Interviewer: The binder covers a surface of strands and loops on a bacterial AMP-activated protein kinase glycogen-binding domain-containing protein, where tryptophans and leucines lie among serines and glycines.

The target sequence is: MATHNAGKKKVVFSCKANPGDEVFIAGSFNDWEPAAIPLVDEKGDGNFQKTLFLPKGRHEYKFVINGVWSLDTSCPEWTSNGMGSLNSVIDVQ

The starting binder, a nanobody, is: QVQLQESGGGLVQAGGSLRLSCTTSGLTLSEAVLSWFRQAPGEEREFVGAILGSDDRADYADSVKGRFTISRDNAKNTFYLQMNSLKTEDTAVYYCAANYIRYDIDGDDIAYWGQGTQVTVSS

This is the structural model for those sequences.
């Protein structure tokens, strides 16, 4: 169990949406699969969260909210994907 | 038919300041990320910074942090790049760009680009 997380850091992703929404995260870490990693609104107040363990380095991602791709507007960093669009970025230290 | 057009480029001395404007049409700024890129000769286009059209949260490349500021005027369909403490290495063609923050799962993440404006910083 510990070796599966060796070199990885705990990262908490948060997404504000409406209570009852269906929220996922997709990114470089899951081949951009839009419905594989759900976020959970534990309190029912629209604060959706998911903890992932990610290697050090830069990871690109977006949220999917009720079948709509969305940048992470709470994250202050975005990068071009070379195709003329932007992704959210987290740099895991 | 989204259109973006840069203006305000020109020649400026190192240490000086310049403000670029990006005038838009057909774009709802409050729903977009508004960004600036630049390209020096022989280089790939590089990200300079971006601001949300819905609020003032912004991100900047390390090379320009503290010197460049992006702002917007949604009523004028325009956003700006204020460049201070300019260096010769800031010489480039500057492009404004925009993406909508959200798009349908089946849709394309489309970026809209201006034509570019030259900024030349002389020593």

How do they meet?

Designer: The binder's CDR2 loop lies over target T73 and W78, while CDR3 pairs its backbone with target G67, W69 and L71. CDR1 and the framework add contacts. Numbering is sequential along each chain, with no antibody scheme. Every structure and binding effect here is computed rather than measured.

Interviewer: Each mutant builds on the running best, initially the starting design. What does D59->N in CDR2 do?

Designer: Computed binding goes down. Both residues rest against target P76, E77 and W78, but the hydrogen bond moves from the backbone of W78 to that of P76. The neutral amide may be a poorer partner there.

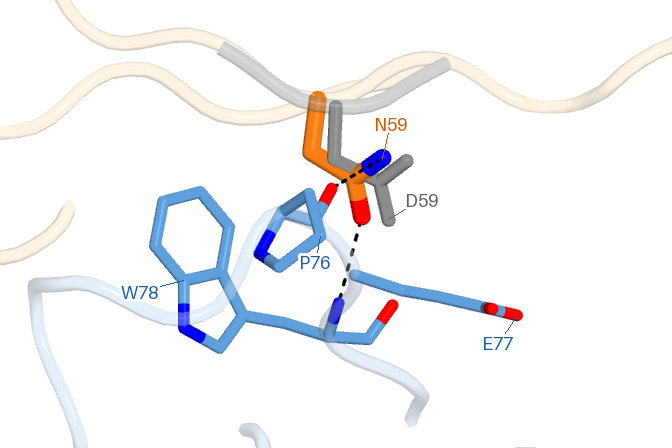
D59->N, with the old side chain gray, the new one orange, and target P76, E77 and W78 blue. Throughout, dashed lines are the polar contacts of just the one model drawn; the discussion ignores those that don't recur across predictions.

Interviewer: And D59->L?

Designer: It is predicted to weaken binding. Leucine keeps the same neighbours, but its side chain cannot hydrogen-bond to target W78, which probably explains the cost.

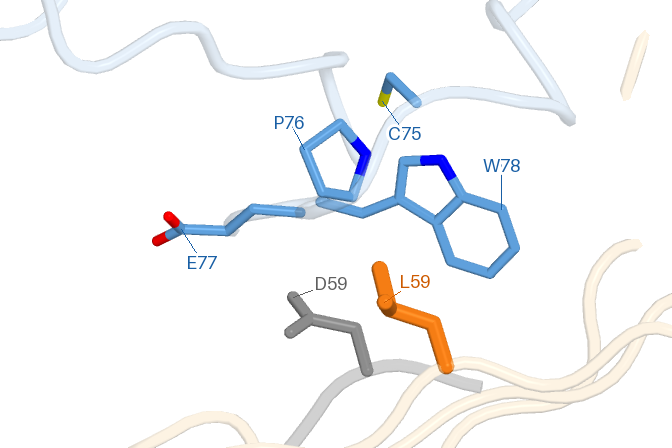
D59->L beside target C75, P76, E77 and W78.

Interviewer: What about L52->I, also in CDR2?

Designer: Computed binding drops sharply. Leucine sits against target T73 and W78, and the mutant has no reliable placement. Isoleucine is the same size but branches nearer the backbone, so shape seems to matter.

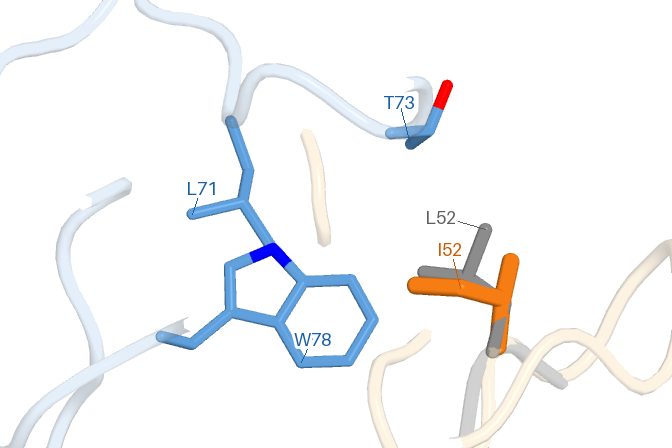
L52->I with target L71, T73 and W78.

Interviewer: How does R102->H in CDR3 fare?

Designer: It is predicted to be strongly deleterious. Arginine lies along target V68 and S70. The shorter histidine may fit this arrangement poorly, but its contacts are too uncertain to say.

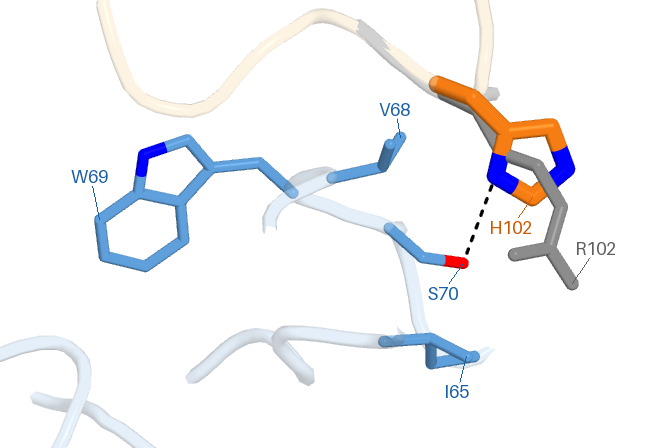
R102->H near target V68, W69 and S70.

Interviewer: And A50->V in CDR2?

Designer: That is predicted to weaken binding. Alanine touches target W78, and valine may crowd it, though the mutant gives no dependable complex to inspect.

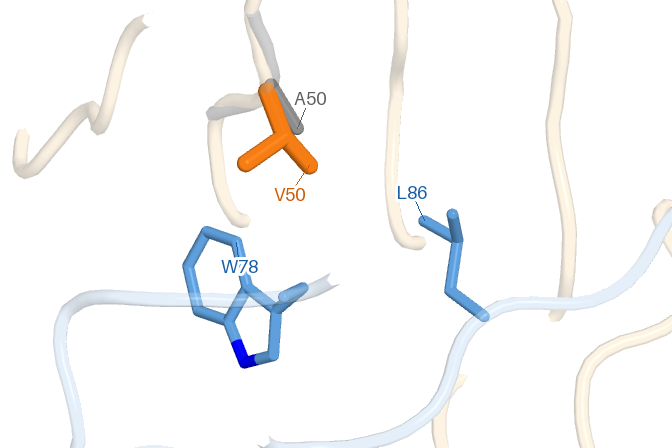
A50->V laid onto the earlier design's pose, with target W78 and L86.

Interviewer: Suppose R57->S in CDR2 comes with D59->L and R102->H?

Designer: Computed binding falls steeply, and the binder's position becomes uncertain. The side chains that hydrogen-bond to the backbone of target T73 and W78 are both gone, but the blame cannot be divided among the substitutions.

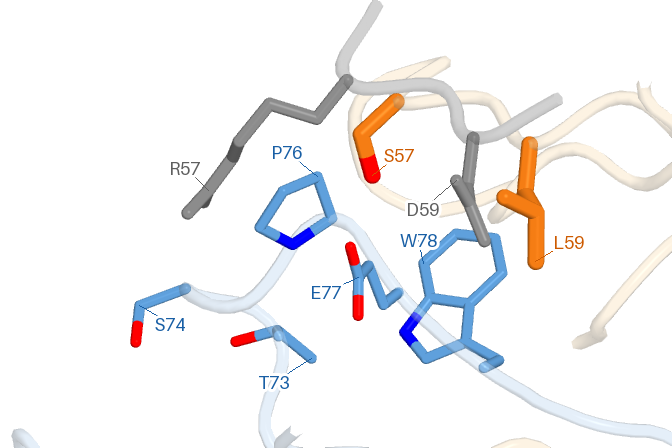
D59->L and R57->S with target T73, S74, P76, E77 and W78.

Interviewer: What of R57->S and R102->H with G107->A in CDR3?

Designer: Together they are predicted to weaken binding greatly. Binder G107 has no steady target contact, and the mutant cannot be placed reliably. R102->H is costly enough alone that this says little about the others.

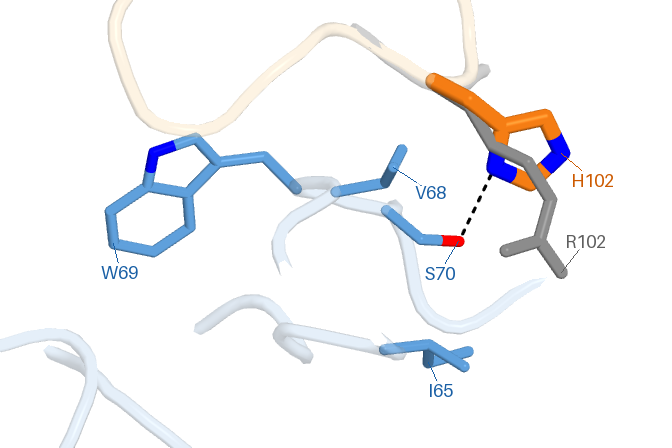
The R102->H site of this mutant, with target V68, W69 and S70.

Interviewer: And D59->L with N99->G and I105->P, both in CDR3?

Designer: Computed binding goes up, and this becomes the running best. The binder shifts. Its L59 now meets target T79, and position 99 trades a faint touch on target S85 and L86 for one on G84. Proline stays against target W69 but gives up isoleucine's contacts with P34 and G67 and the backbone hydrogen bonds to G67 and W69.

In the binder's framework, F37 gains target G82 and G84, and F47 gains S80. Meanwhile binder A50 leaves target W78, R102 leaves V68, and Y103 loses its hydrogen bond to K62. The new seating may outweigh those losses, but no single substitution earns the credit.

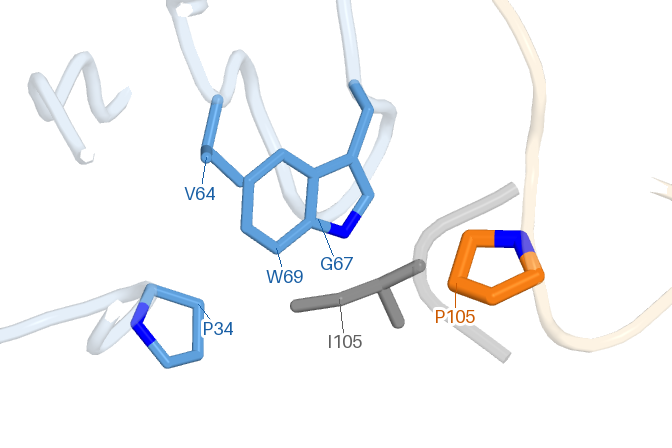
I105->P with target P34, V64, G67 and W69.

Interviewer: What does R102->H do on this background?

Designer: Here it is predicted to be beneficial, and it joins the running best. Arginine only leans on target S70, whereas histidine also hydrogen-bonds to it. The same substitution is strongly unfavourable in the starting design, so the shifted seating probably lets the shorter side chain work.

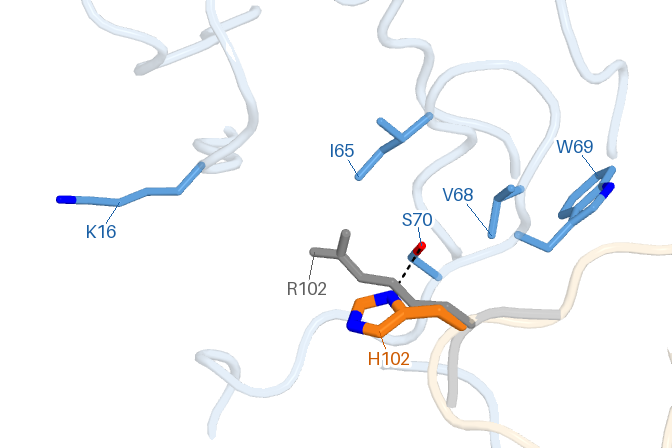
R102->H among target K16, I65, V68, W69 and S70.

Interviewer: How about R57->S and A58->T in CDR2, with D104->N in CDR3?

Designer: Computed binding goes far down, with no trustworthy bound arrangement. In the running best, R57 hydrogen-bonds to the backbone of target T73 and C75 and lies against W78, a reach serine probably lacks. Binder A58 has no steady contact, and D104 touches target V68.

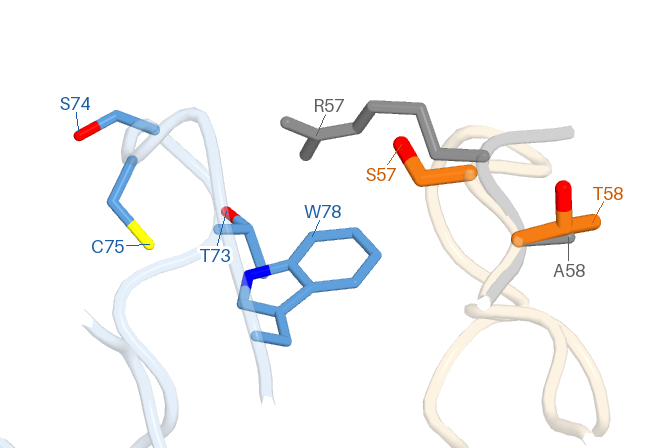
R57->S and A58->T laid onto the earlier design's pose, with target T73, S74, C75 and W78.

Interviewer: And A32->V in CDR1 with R57->S and G107->A?

Designer: The set is predicted to be highly deleterious, and its placement is unresolved. Of these binder positions only 57 steadily contacts the target, making it the likeliest cause, though indirect effects remain possible.

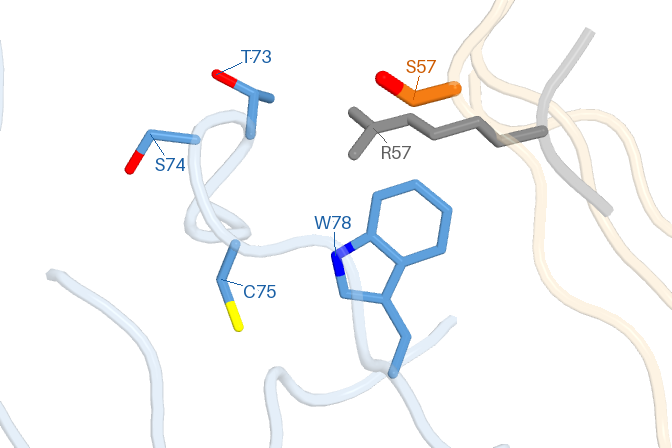
The R57->S site of this mutant, with target T73, S74, C75 and W78.

Interviewer: What does R57->S do alone?

Designer: It is predicted to weaken binding greatly. Serine still touches target W78, and binder L59 gains contact with that ring, but the hydrogen bonds to target T73 and C75 vanish. Binder L52 also loses target T73, and I101 loses its backbone pairing with target L71. Arginine's long, hydrogen-bond-donating side chain thus appears to hold the neighbouring interface in place.

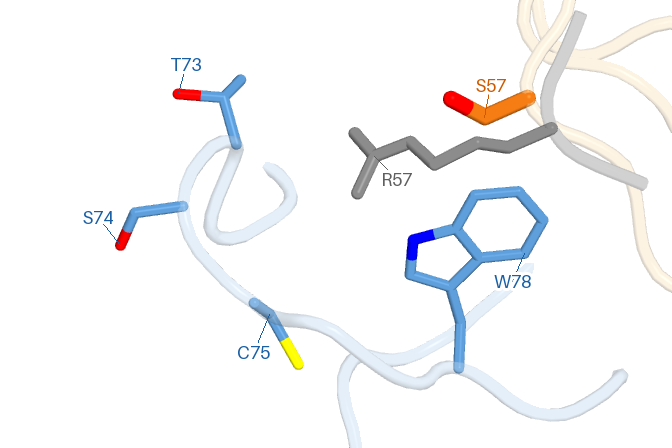
R57->S beside target T73, S74, C75 and W78.

Interviewer: What happens with L52->D plus A97->Y and A98->P in CDR3?

Designer: Computed binding plunges, leaving no credible docking. Binder L52 nestles among target L71, T73 and W78, a largely nonpolar spot where a charge is probably costly. Both alanines only graze target G84, but a bulky ring or a proline could disturb the loop's base.

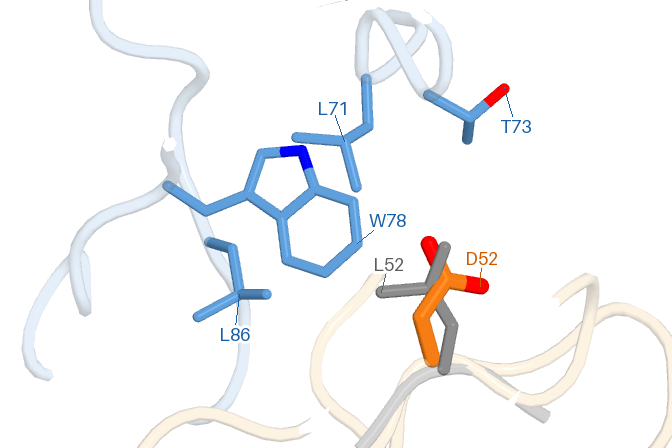
L52->D laid onto the earlier design's pose, with target L71, T73, W78 and L86.

Interviewer: And P105->L?

Designer: That substitution is predicted to be strongly deleterious. Leucine still meets target W69, and binder Y103 gains contact with target K62. However, binder A50 loses target L86, L52 loses T73, and I101 loses its backbone bond to L71. Proline's ring may hold CDR3 in a shape that supports those contacts.

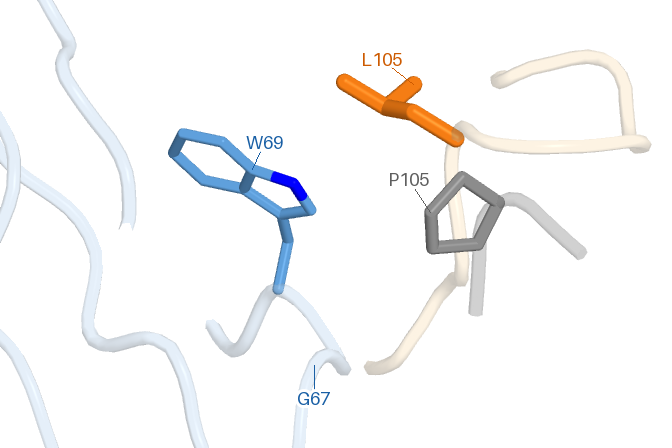
P105->L with target G67 and W69.

Interviewer: What about D104->N by itself?

Designer: It is predicted to be neutral, so the running best keeps aspartate. Either side chain rests on target V68, suggesting that the charge matters little.

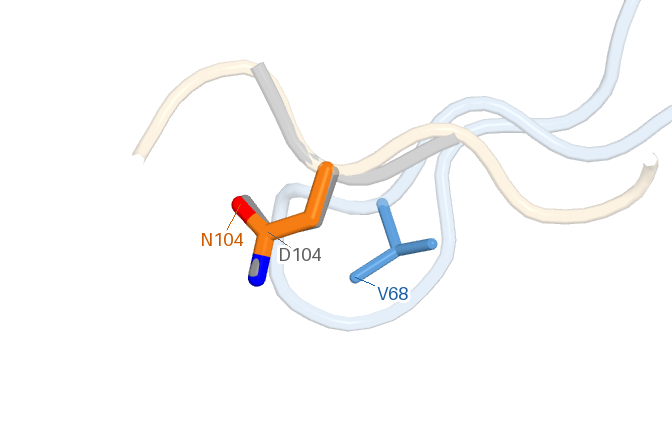
D104->N beside target V68.

Interviewer: How does P105->D fare?

Designer: Computed binding goes down a long way. Aspartate keeps contact with target W69, with the same gains and losses elsewhere as leucine. When such different side chains behave alike, the missing proline is the likely cause.

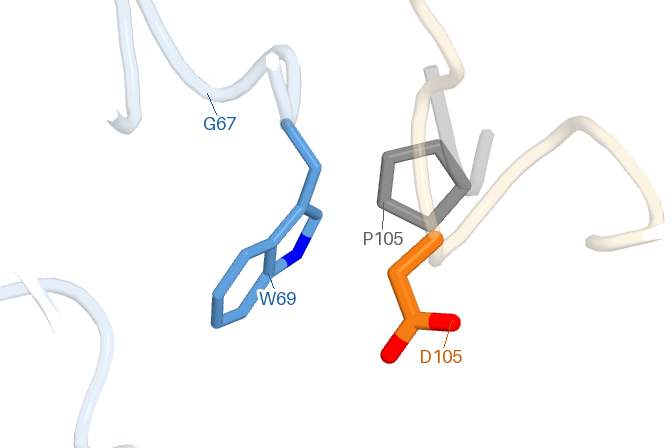
P105->D with target G67 and W69.

Interviewer: And L52->G?

Designer: It is predicted to weaken binding severely. The mutant's position is unclear, but removing the side chain presumably leaves a gap against target L71, T73 and W78 and loosens CDR2.

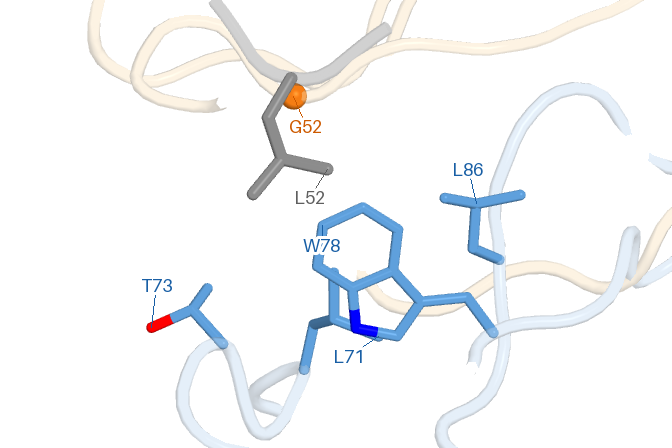
L52->G laid onto the earlier design's pose, with target L71, T73, W78 and L86.

Interviewer: What about A32->V, R57->S and D104->N together?

Designer: Computed binding falls heavily, and no reliable complex emerges. Losing arginine's bonds to target T73 and C75 could be enough, given its effect alone. D104->N is neutral by itself, and the effect of A32->V is not isolated.

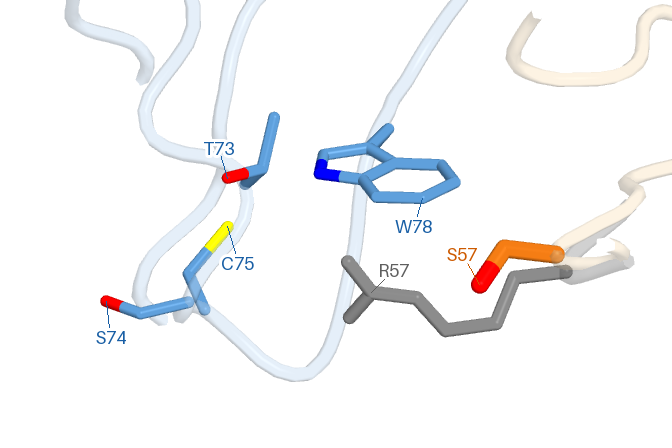
R57->S laid onto the earlier design's pose, with target T73, S74, C75 and W78.

Interviewer: Which design comes out best overall?

Designer: The one carrying D59->L, N99->G, R102->H and I105->P. Its computed binding is far above the start's, with moderate confidence in the modelled interface.

Its sequence is: QVQLQESGGGLVQAGGSLRLSCTTSGLTLSEAVLSWFRQAPGEEREFVGAILGSDDRALYADSVKGRFTISRDNAKNTFYLQMNSLKTEDTAVYYCAAGYIHYDPDGDDIAYWGQGTQVTVSS

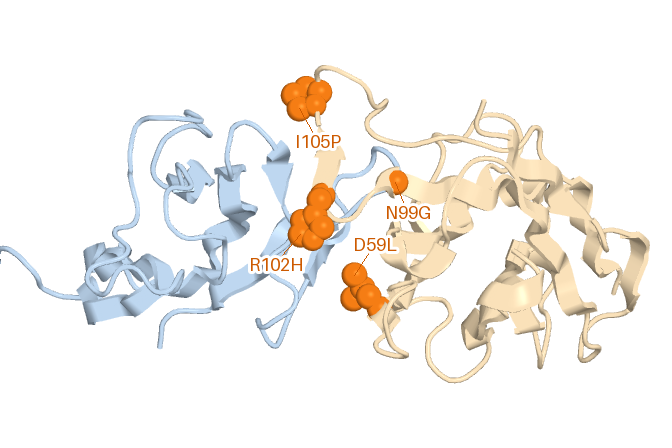
The whole final complex, with the target pale blue, the binder pale orange and side chains that differ from the start as orange spheres.

Interviewer: So what does this target want from a binder?

Designer: In CDR2, the predictions favour leucine at 52, fitted among target L71, T73 and W78, and arginine at 57, reaching the backbone of target T73 and C75. In CDR3, they favour backbone pairing from I101 and Y103 to target L71 and W69, with proline at 105 against that tryptophan. Histidine at 102 suits target S70, but is favoured only once L59, G99 and P105 are present. Binder position 104 accepts aspartate or asparagine. The framework aromatics F37, F47 and W113 cover the target from S80 to G84, though no substitution tests them.

The predictions argue against reshaping or removing binder L52, probably against charging it, and against shortening R57 or replacing P105. In the starting arrangement, they also disfavour enlarging A50 or changing D59 alone. Above all, they favour choosing each side chain for the way the whole binder sits.